The binder covers a patch of β-strands and adjoining loops, largely nonpolar but bordered by charged side chains, on a spore coat protein U/FanG domain-containing protein from Erythrobacteraceae. All structures and binding effects described here are computed, not measured, and may be mistaken.

The target sequence, possibly one domain of the full protein, is: MQVGAQVEGRCSVSTTDMAFGVLDTKNVTRVDTNATVSVSCAGLLTFFRLTMDWGQNASGEQRRIKNASNDYLPYEVYRNNNRTQRWGQRNSESRTGVILLGIGNEDFEAYGRLSGITPSTPKGRYTDQLTVTITF

The starting 65-residue minibinder is: DDAEVERAARAIRAALDRLDPTWYAYATRDDGGRVTIYLGSGDRRLRFVLTPEELERLRELLREQ

Computed backbone of the complex, before any changes:
Amino acid sequence: MQVGAQVEGRCSVSTTDMAFGVLDTKNVTRVDTNATVSVSCAGLLTFFRLTMDWGQNASGEQRRIKNASNDYLPYEVYRNNNRTQRWGQRNSESRTGVILLGIGNEDFEAYGRLSGITPSTPKGRYTDQLTVTITF
Amino acid sequence: DDAEVERAARAIRAALDRLDPTWYAYATRDDGGRVTIYLGSGDRRLRFVLTPEELERLRELLREQ
């Protein structure tokens, strides 16, 4: 029997970048900003879960951005605007959604916080790569 | 009819409860027979207006689960 496999719950996930901007380290210790995770699914009814990993520069479960000289700044991503509920890999740290009728998309705001900035913070461009995963 | 609409909303709630129990779901029917399904969790609120044909397809999908 020739078997073709169909992956159920066909969805696409896109994100905007989370940009903390250009920072004056003499006056700034913490910066909040947002990004958007957008989900579009084909099909009449899709239930899904969105998780985020810890990034490529984490220490354990502490997310960090890194410059070319391997200096680090801690950041976090939250599920809520008050920034009290971390968006992580566990089901208890995830977001859930539902799409009916396969039309349009659902947007999920990601609430970011960069901290640990001091006047001694080394200069440079700090980045990280963070992966959003959809599961069904 | 209204019993079928409520059964569909209840089936959606049951599926969502297995995923994330903070979701609620309910449905209303307007004068023209269109059904609106309301879903929510925390500050997320979703509204889906279904034609009778779309409602029947949804009922078939939920029955197959």
């Amino acid at each position: 029997m020739q078997v073709g496999a169909q992956v159920e719950g066909r969805c696409s996930v896109s994100t905007t970048d989370m940009a903390f901007g250009v920072l004056d380290t003499k006056n700034v210790t913490r910066v909040d900003t947002n990004a958007t995770v957008s989900v579009s699914c084909a099909g009449l009814l899709t239930f899904f879960r969105l998780t985020m990993d810890w990034g490529q520069n984490a220490s354990g479960e502490q997310r960090r951005i890194k410059n070319a000289s391997n200096d680090y700044l801690p950041y976090e991503v939250y599920r809520n605007n008050n920034r009290t509920q971390r968006w992580g890999q566990r089901n208890s740290e995830s977001r859930t959604g539902v799409i009916l009728l396969g039309i349009g998309n659902e947007d999920f705001e990601a609430y970011g916080r960069l901290s640990g900035i001091t006047p001694s913070t080394p200069k440079g461009r700090y980045t990280d790569q963070l992966t959003v995963t959809i599961t069904f | 009819d209204d019993a079928e609409v409520e059964r569909a909303a209840r089936a959606i709630r049951a599926a969502l409860d297995r995923l994330d129990p903070t979701w609620y779901a309910y449905a209303t029917r307007d004068d023209g027979g269109r059904v609106t399904i309301y879903l929510g969790s925390g500050d997320r609120r979703l509204r889906f207006v279904l034609t009778p044909e779309e409602l029947e397809r949804l009922r078939e999908l939920l029955r197959e689960q």

The binder's first helix and the following loop lie against target F47, F48, R49 and T96 to V98. Its strands reach target V98, L100, L101 and E106 to F108, and its second helix meets target L44, L45, L100 and L101. Substitutions are always in the binder. Each round is compared with the parent sequence, the best design up to that point.

If the binder is given E54D, R57F and L62Y in round 1, it will likely bind the target worse. In the parent's second helix, E54 rests on target L101, while R57 and L62 graze target L44 and L45, respectively. Aspartate may be too short to cover L101, but the variant has no reliable placement on the target, so its contacts are unknown.

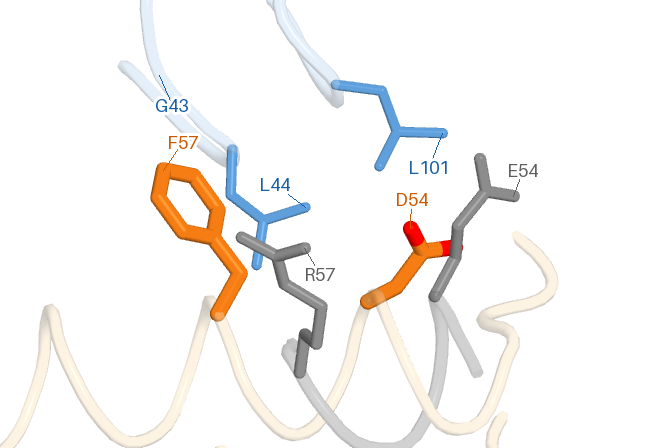
E54D and R57F near target G43, L44 and L101, with old side chains in gray, new ones in orange and target residues in blue. Here and below, any dashes link polar atoms that lie close in one sampled model; some don't hold up in repeat predictions, and the text doesn't count them.

In round 2, predicted binding after L19I, E54I and L58I is reduced. Binder L19 touches target F47, F48, R49 and T96, and binder L58 touches target L44, L45 and L100. Isoleucine branches close to the backbone and may fit these sites poorly, although no dependable complex emerges to show it.

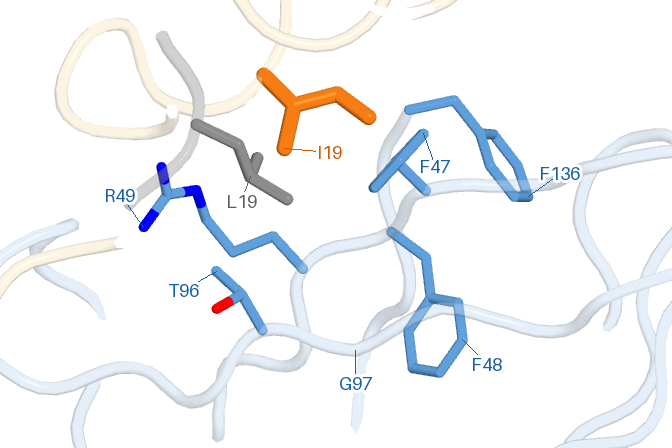
L19I beside target F47, F48, R49 and T96.

In round 3, modelled affinity after L19P, W23F and L39Y is about unchanged. The binder sits differently, however. Its P19 only brushes target R49, F23 trades the tryptophan's contacts with target T96, G97 and V98 for F47, and Y39 loses target V98. The tie therefore says little about how these residues suit the original arrangement.

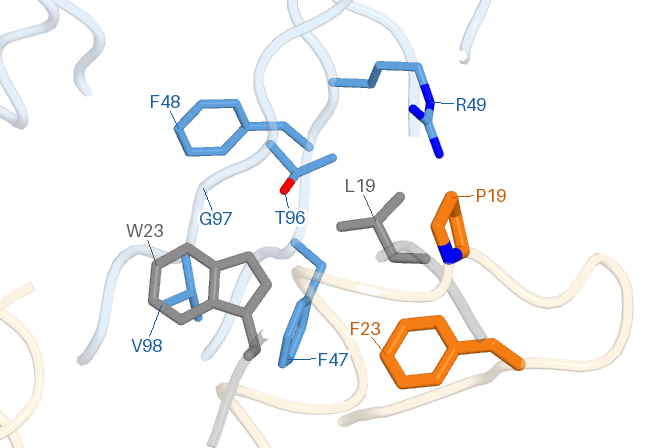
L19P and W23F with target F47 to R49 and T96 to V98.

With L19P, Y26V and L39M in place in round 4, the binder is expected to bind about as well as before. It again shifts: binder P19 keeps a slight contact with target R49, while V26 and M39 skim target L45 and F47, respectively. Proline, which disrupts helices, is common to both shifted variants and may be responsible.

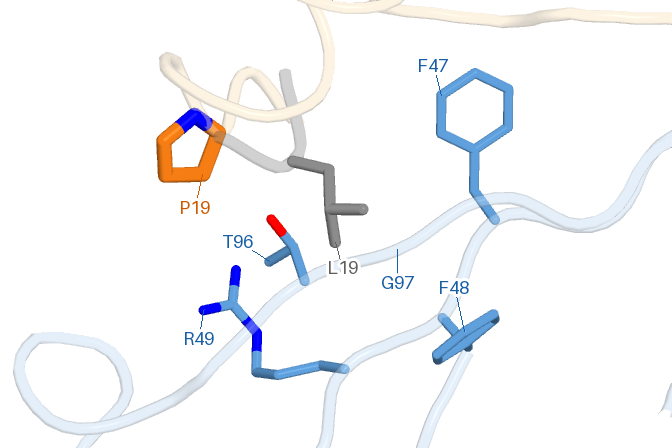
L19P near target F47, F48, R49 and T96.

In round 5, the L19F, E54I and L61V form is predicted to perform on a par with the parent sequence. Binder F19 keeps the leucine's contacts, including the backbone hydrogen bond to target R49, and I54 still covers target L101. The shorter V61 loses target L45 and only grazes L44, and binder L50 leaves target L101. Position 19 appears to have room for a ring.

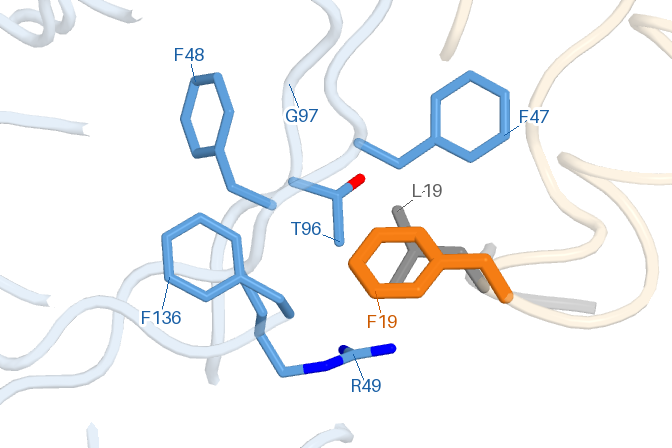
L19F beside target F47, F48, R49 and T96.

Round 6 tests I12R, L16F and L39Y, and the computed verdict is a loss. Binder I12 and L16 lie on target F47, and L16 and L39 on target V98. Adding a charge and two rings could crowd this nonpolar surface, but the model cannot place the variant with confidence.

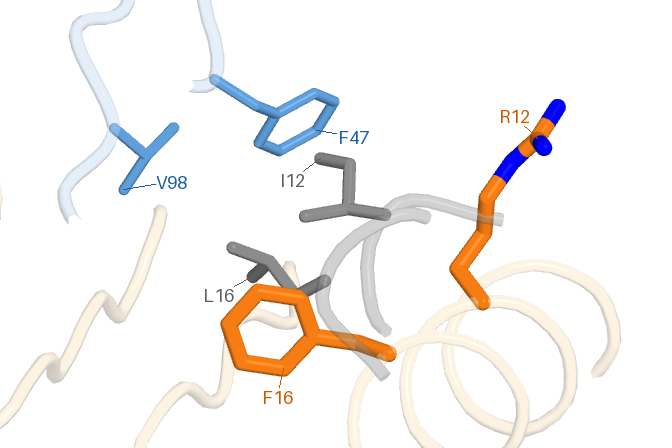
I12R and L16F, overlaid on the parent's pose, with target F47 and V98.

Given I12Y, L16F and E54Y in round 7, the binder will likely bind worse. Aromatic rings replace side chains that meet target F47, V98 and L101, and no convincing complex forms. The shared L16F makes excess bulk at position 16 a candidate explanation, though not an isolated one.

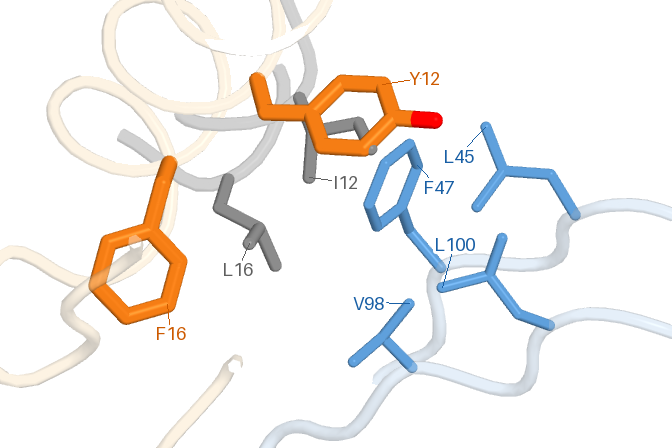
I12Y and L16F, overlaid on the parent's pose, with target L45, F47, V98 and L100.

In round 8, predicted binding after A8V, A15R and E54Q is improved. Binder position 8 remains off the interface, R15 lies on target F47 as the alanine did, and Q54 keeps target L101. Arginine offers more surface to an aromatic ring, and glutamine removes a charge beside a leucine, but the unchanged contact partners do not explain the gain. All three substitutions pass into the parent sequence.

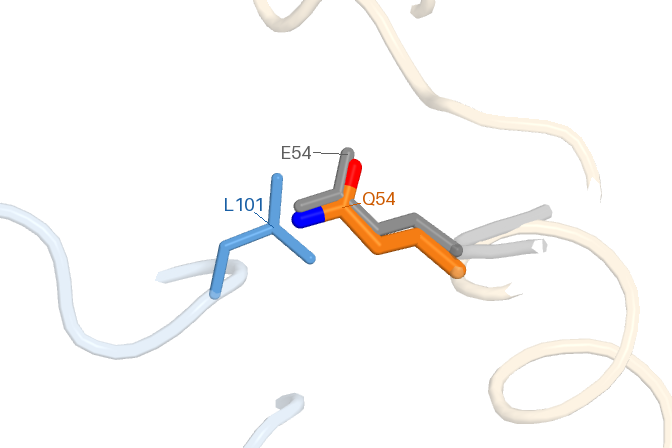
E54Q beside target L101.

In round 9, modelled affinity after L19H, L50V and L62F is reduced. Histidine brings polarity to the site on target F47 and F48 where phenylalanine was tolerated, and valine shortens the binder's reach toward target L101. L62F enlarges a marginal contact with target L45. Without a trustworthy pose, these effects cannot be separated.

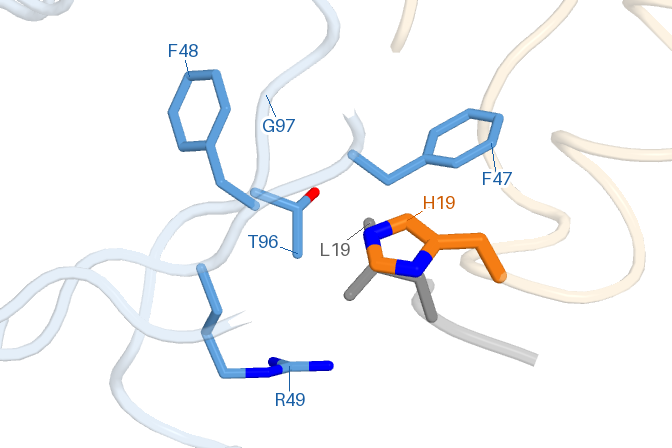
L19H near target F47, F48, R49 and T96.

With R15A, T28R and R45P in place in round 10, the binder is expected to bind far worse, and its placement is uncertain. Of the three binder residues, only R15 has a steady contact, with target F47. Alanine served there in the starting design, so damage to the third strand by proline, which lacks a backbone NH, is a plausible alternative cause.

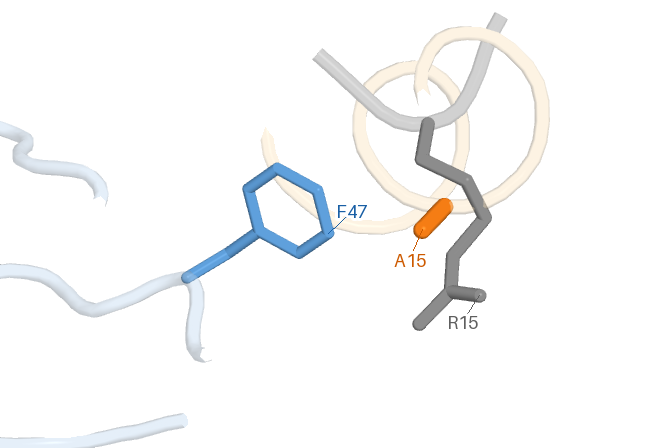
R15A beside target F47.

In round 11, the L16F, V49F and R57I form is predicted to perform far worse than the parent sequence. Binder L16 rests on target F47, whereas V49 and R57 only brush target L101 and L44, respectively. L16F once more accompanies the loss of a defined pose, consistent with limited room at that position.

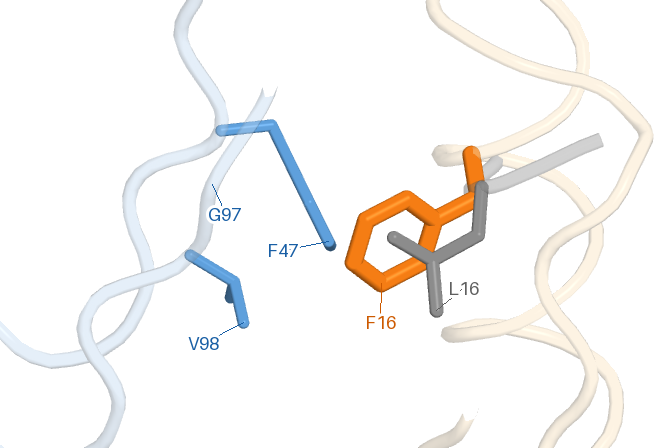
L16F near target F47, G97 and V98.

Round 12 tests I37F, R44E and L58F, and the computed verdict is a large loss. Binder R44 forms a salt bridge with target E106, hydrogen-bonds to the backbone of D107 and lies against F108. Glutamate would be expected to repel E106, despite the nearby target R95. The two new rings also replace aliphatic contacts with target L100. No reliable complex results.

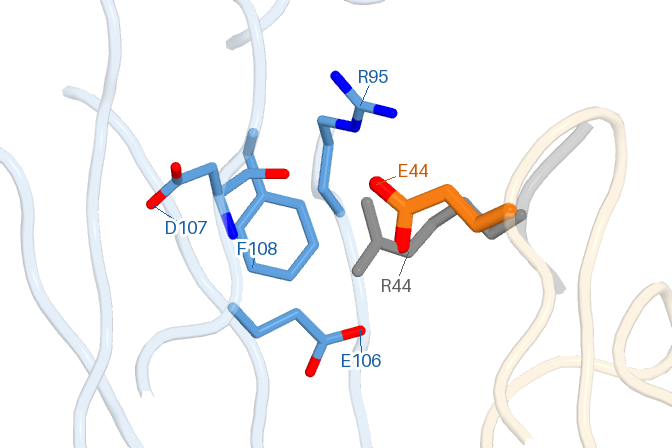
R44E, overlaid on the parent's pose, with target R95, E106, D107 and F108.

If the binder receives D20L, W23M and R44F in round 13, it will likely bind far worse. Binder D20 and W23 both hydrogen-bond to target T96, and R44 pairs with target E106. The nonpolar replacements cannot make these side-chain bonds, which may be why the binder finds no settled position.

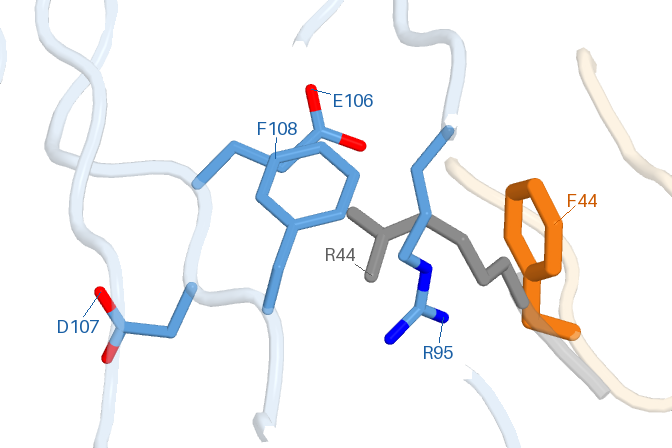
R44F, overlaid on the parent's pose, with target R95, E106, D107 and F108.

In round 14, predicted binding after R15H, L16M and L58T is greatly reduced, with no well-defined complex. The first two substitutions alter the binder's cover over target F47. The third puts a small polar residue against target L44, L45 and L100. Together with the isoleucine and phenylalanine variants, this suggests that leucine's shape matters at position 58.

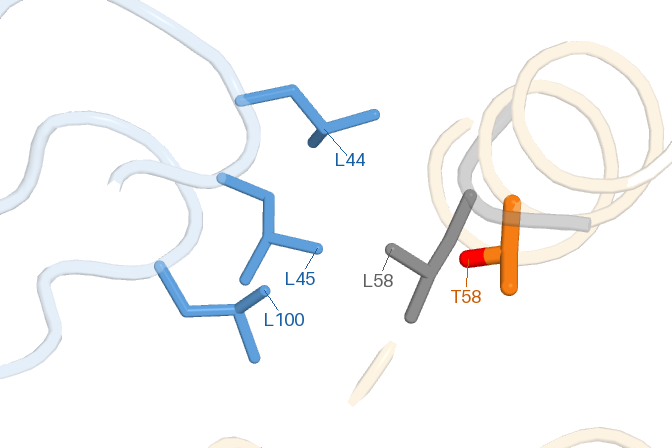
L58T among target L44, L45 and L100.

In round 15, modelled affinity after L39M, L46Q and E64R is improved. The flexible binder M39 keeps target V98 and also reaches L100. Binder L46 only skimmed target V98 and E106, whereas Q46 hydrogen-bonds to the V98 backbone and to E106. Position 64 stays off the interface. Either set of new contacts could contribute, and all three substitutions are carried forward.

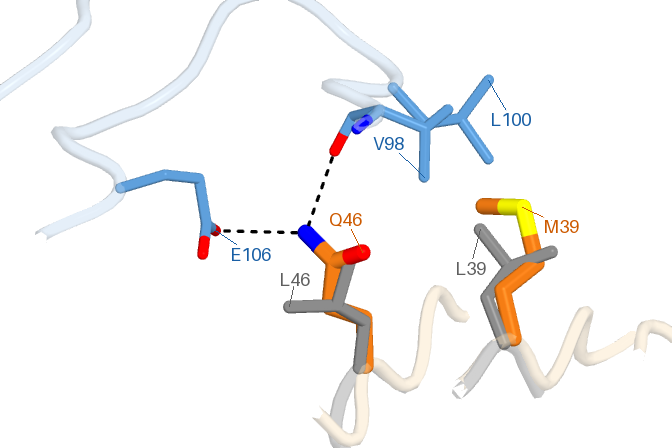
L39M and L46Q with target V98, L100 and E106.

With I12L, W23F and Q54E in place in round 16, the binder is expected to bind far worse. Binder I12 now has little contact with target F47, so the other changes seem likelier causes. Phenylalanine lacks the indole NH that bonds to target T96, and glutamate restores a charge beside target L101. The pose is too uncertain to confirm either idea.

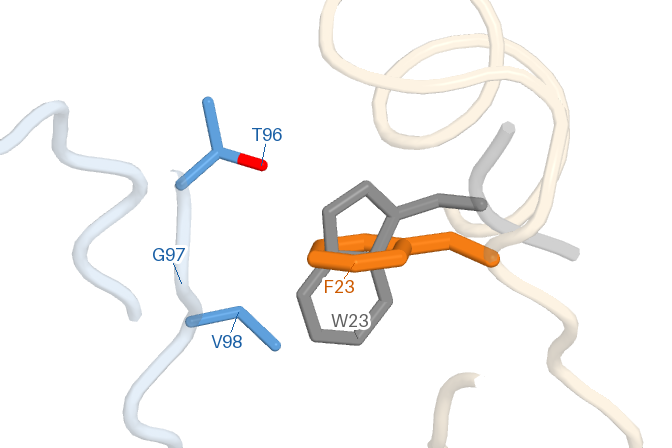
W23F near target T96, G97 and V98.

In round 17, the D20L, F48R and L50D form is predicted to perform far worse than the parent sequence. Leucine cannot keep the aspartate's hydrogen bond to target T96. Binder F48 covers target L100 and L101, and binder L50 also meets L101, so charges at these positions probably suit the surface poorly. No credible placement is found.

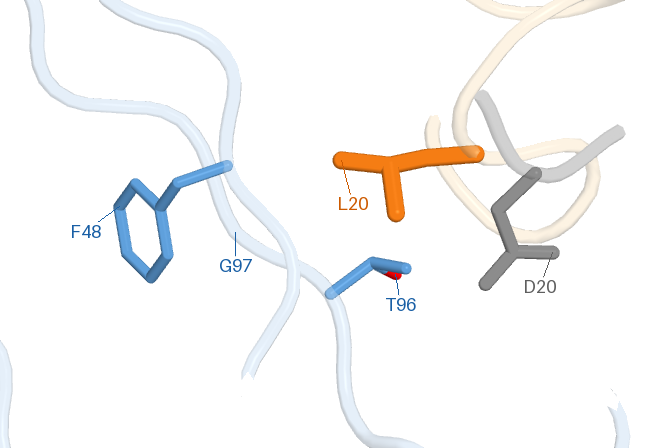
D20L, overlaid on the parent's pose, with target F48, T96 and G97.

Round 18 tests T28E, F48S and L55F, and the computed verdict is a large gain. Binder S48 keeps target L100 but gives up L101, and positions 28 and 55 make no steady target contact before or after. Elsewhere, binder L16 regains target V98, Q46 loses its bond to target E106, and L61 leaves target L45. These contacts do not account for the gain, which might reflect a better-settled binder fold. All three substitutions are kept.

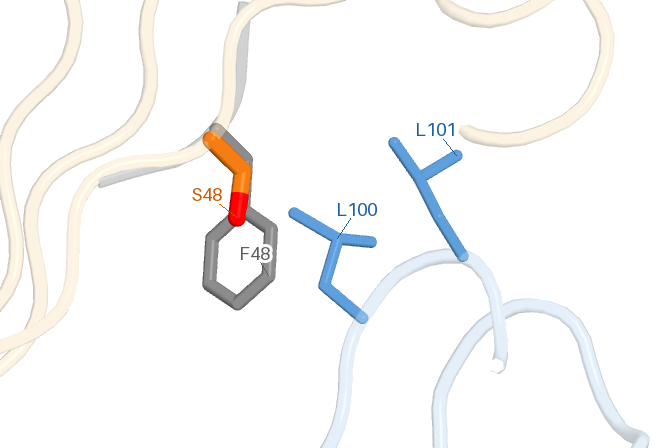
F48S beside target L100 and L101.

The round 18 design is the best overall, with a confidently modelled interface and predicted binding far better than at the start. It carries A8V, A15R, T28E, L39M, L46Q, F48S, E54Q, L55F and E64R.

Its sequence is: DDAEVERVARAIRARLDRLDPTWYAYAERDDGGRVTIYMGSGDRRQRSVLTPEQFERLRELLRRQ

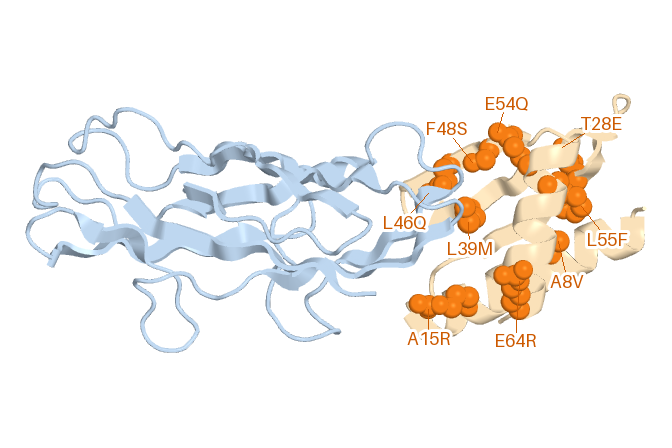
The final complex, with the target in pale blue, the binder in pale orange and side chains that differ from the start as orange spheres.

The predictions favor a binder that covers the target's exposed nonpolar residues with mostly aliphatic side chains. Binder R15 and L16 cover target F47, L16 and M39 meet V98, I37 and M39 meet L100, and L58 and L61 meet L45 and L44. Position 19, against target R49 and T96, accepts leucine or phenylalanine. The small S48 suffices beside target L100, and neutral Q54 suits target L101.

The favored polar anchors are binder D20 and W23 on target T96, Q46 on the backbone of target V98, and a positively charged R44 at target E106 and D107. The results argue against removing these anchors, enlarging L16, replacing L58, placing proline in a helix or strand, and putting charges against target L100 and L101. Because every substitution is tested alongside others, each of these preferences remains an inference.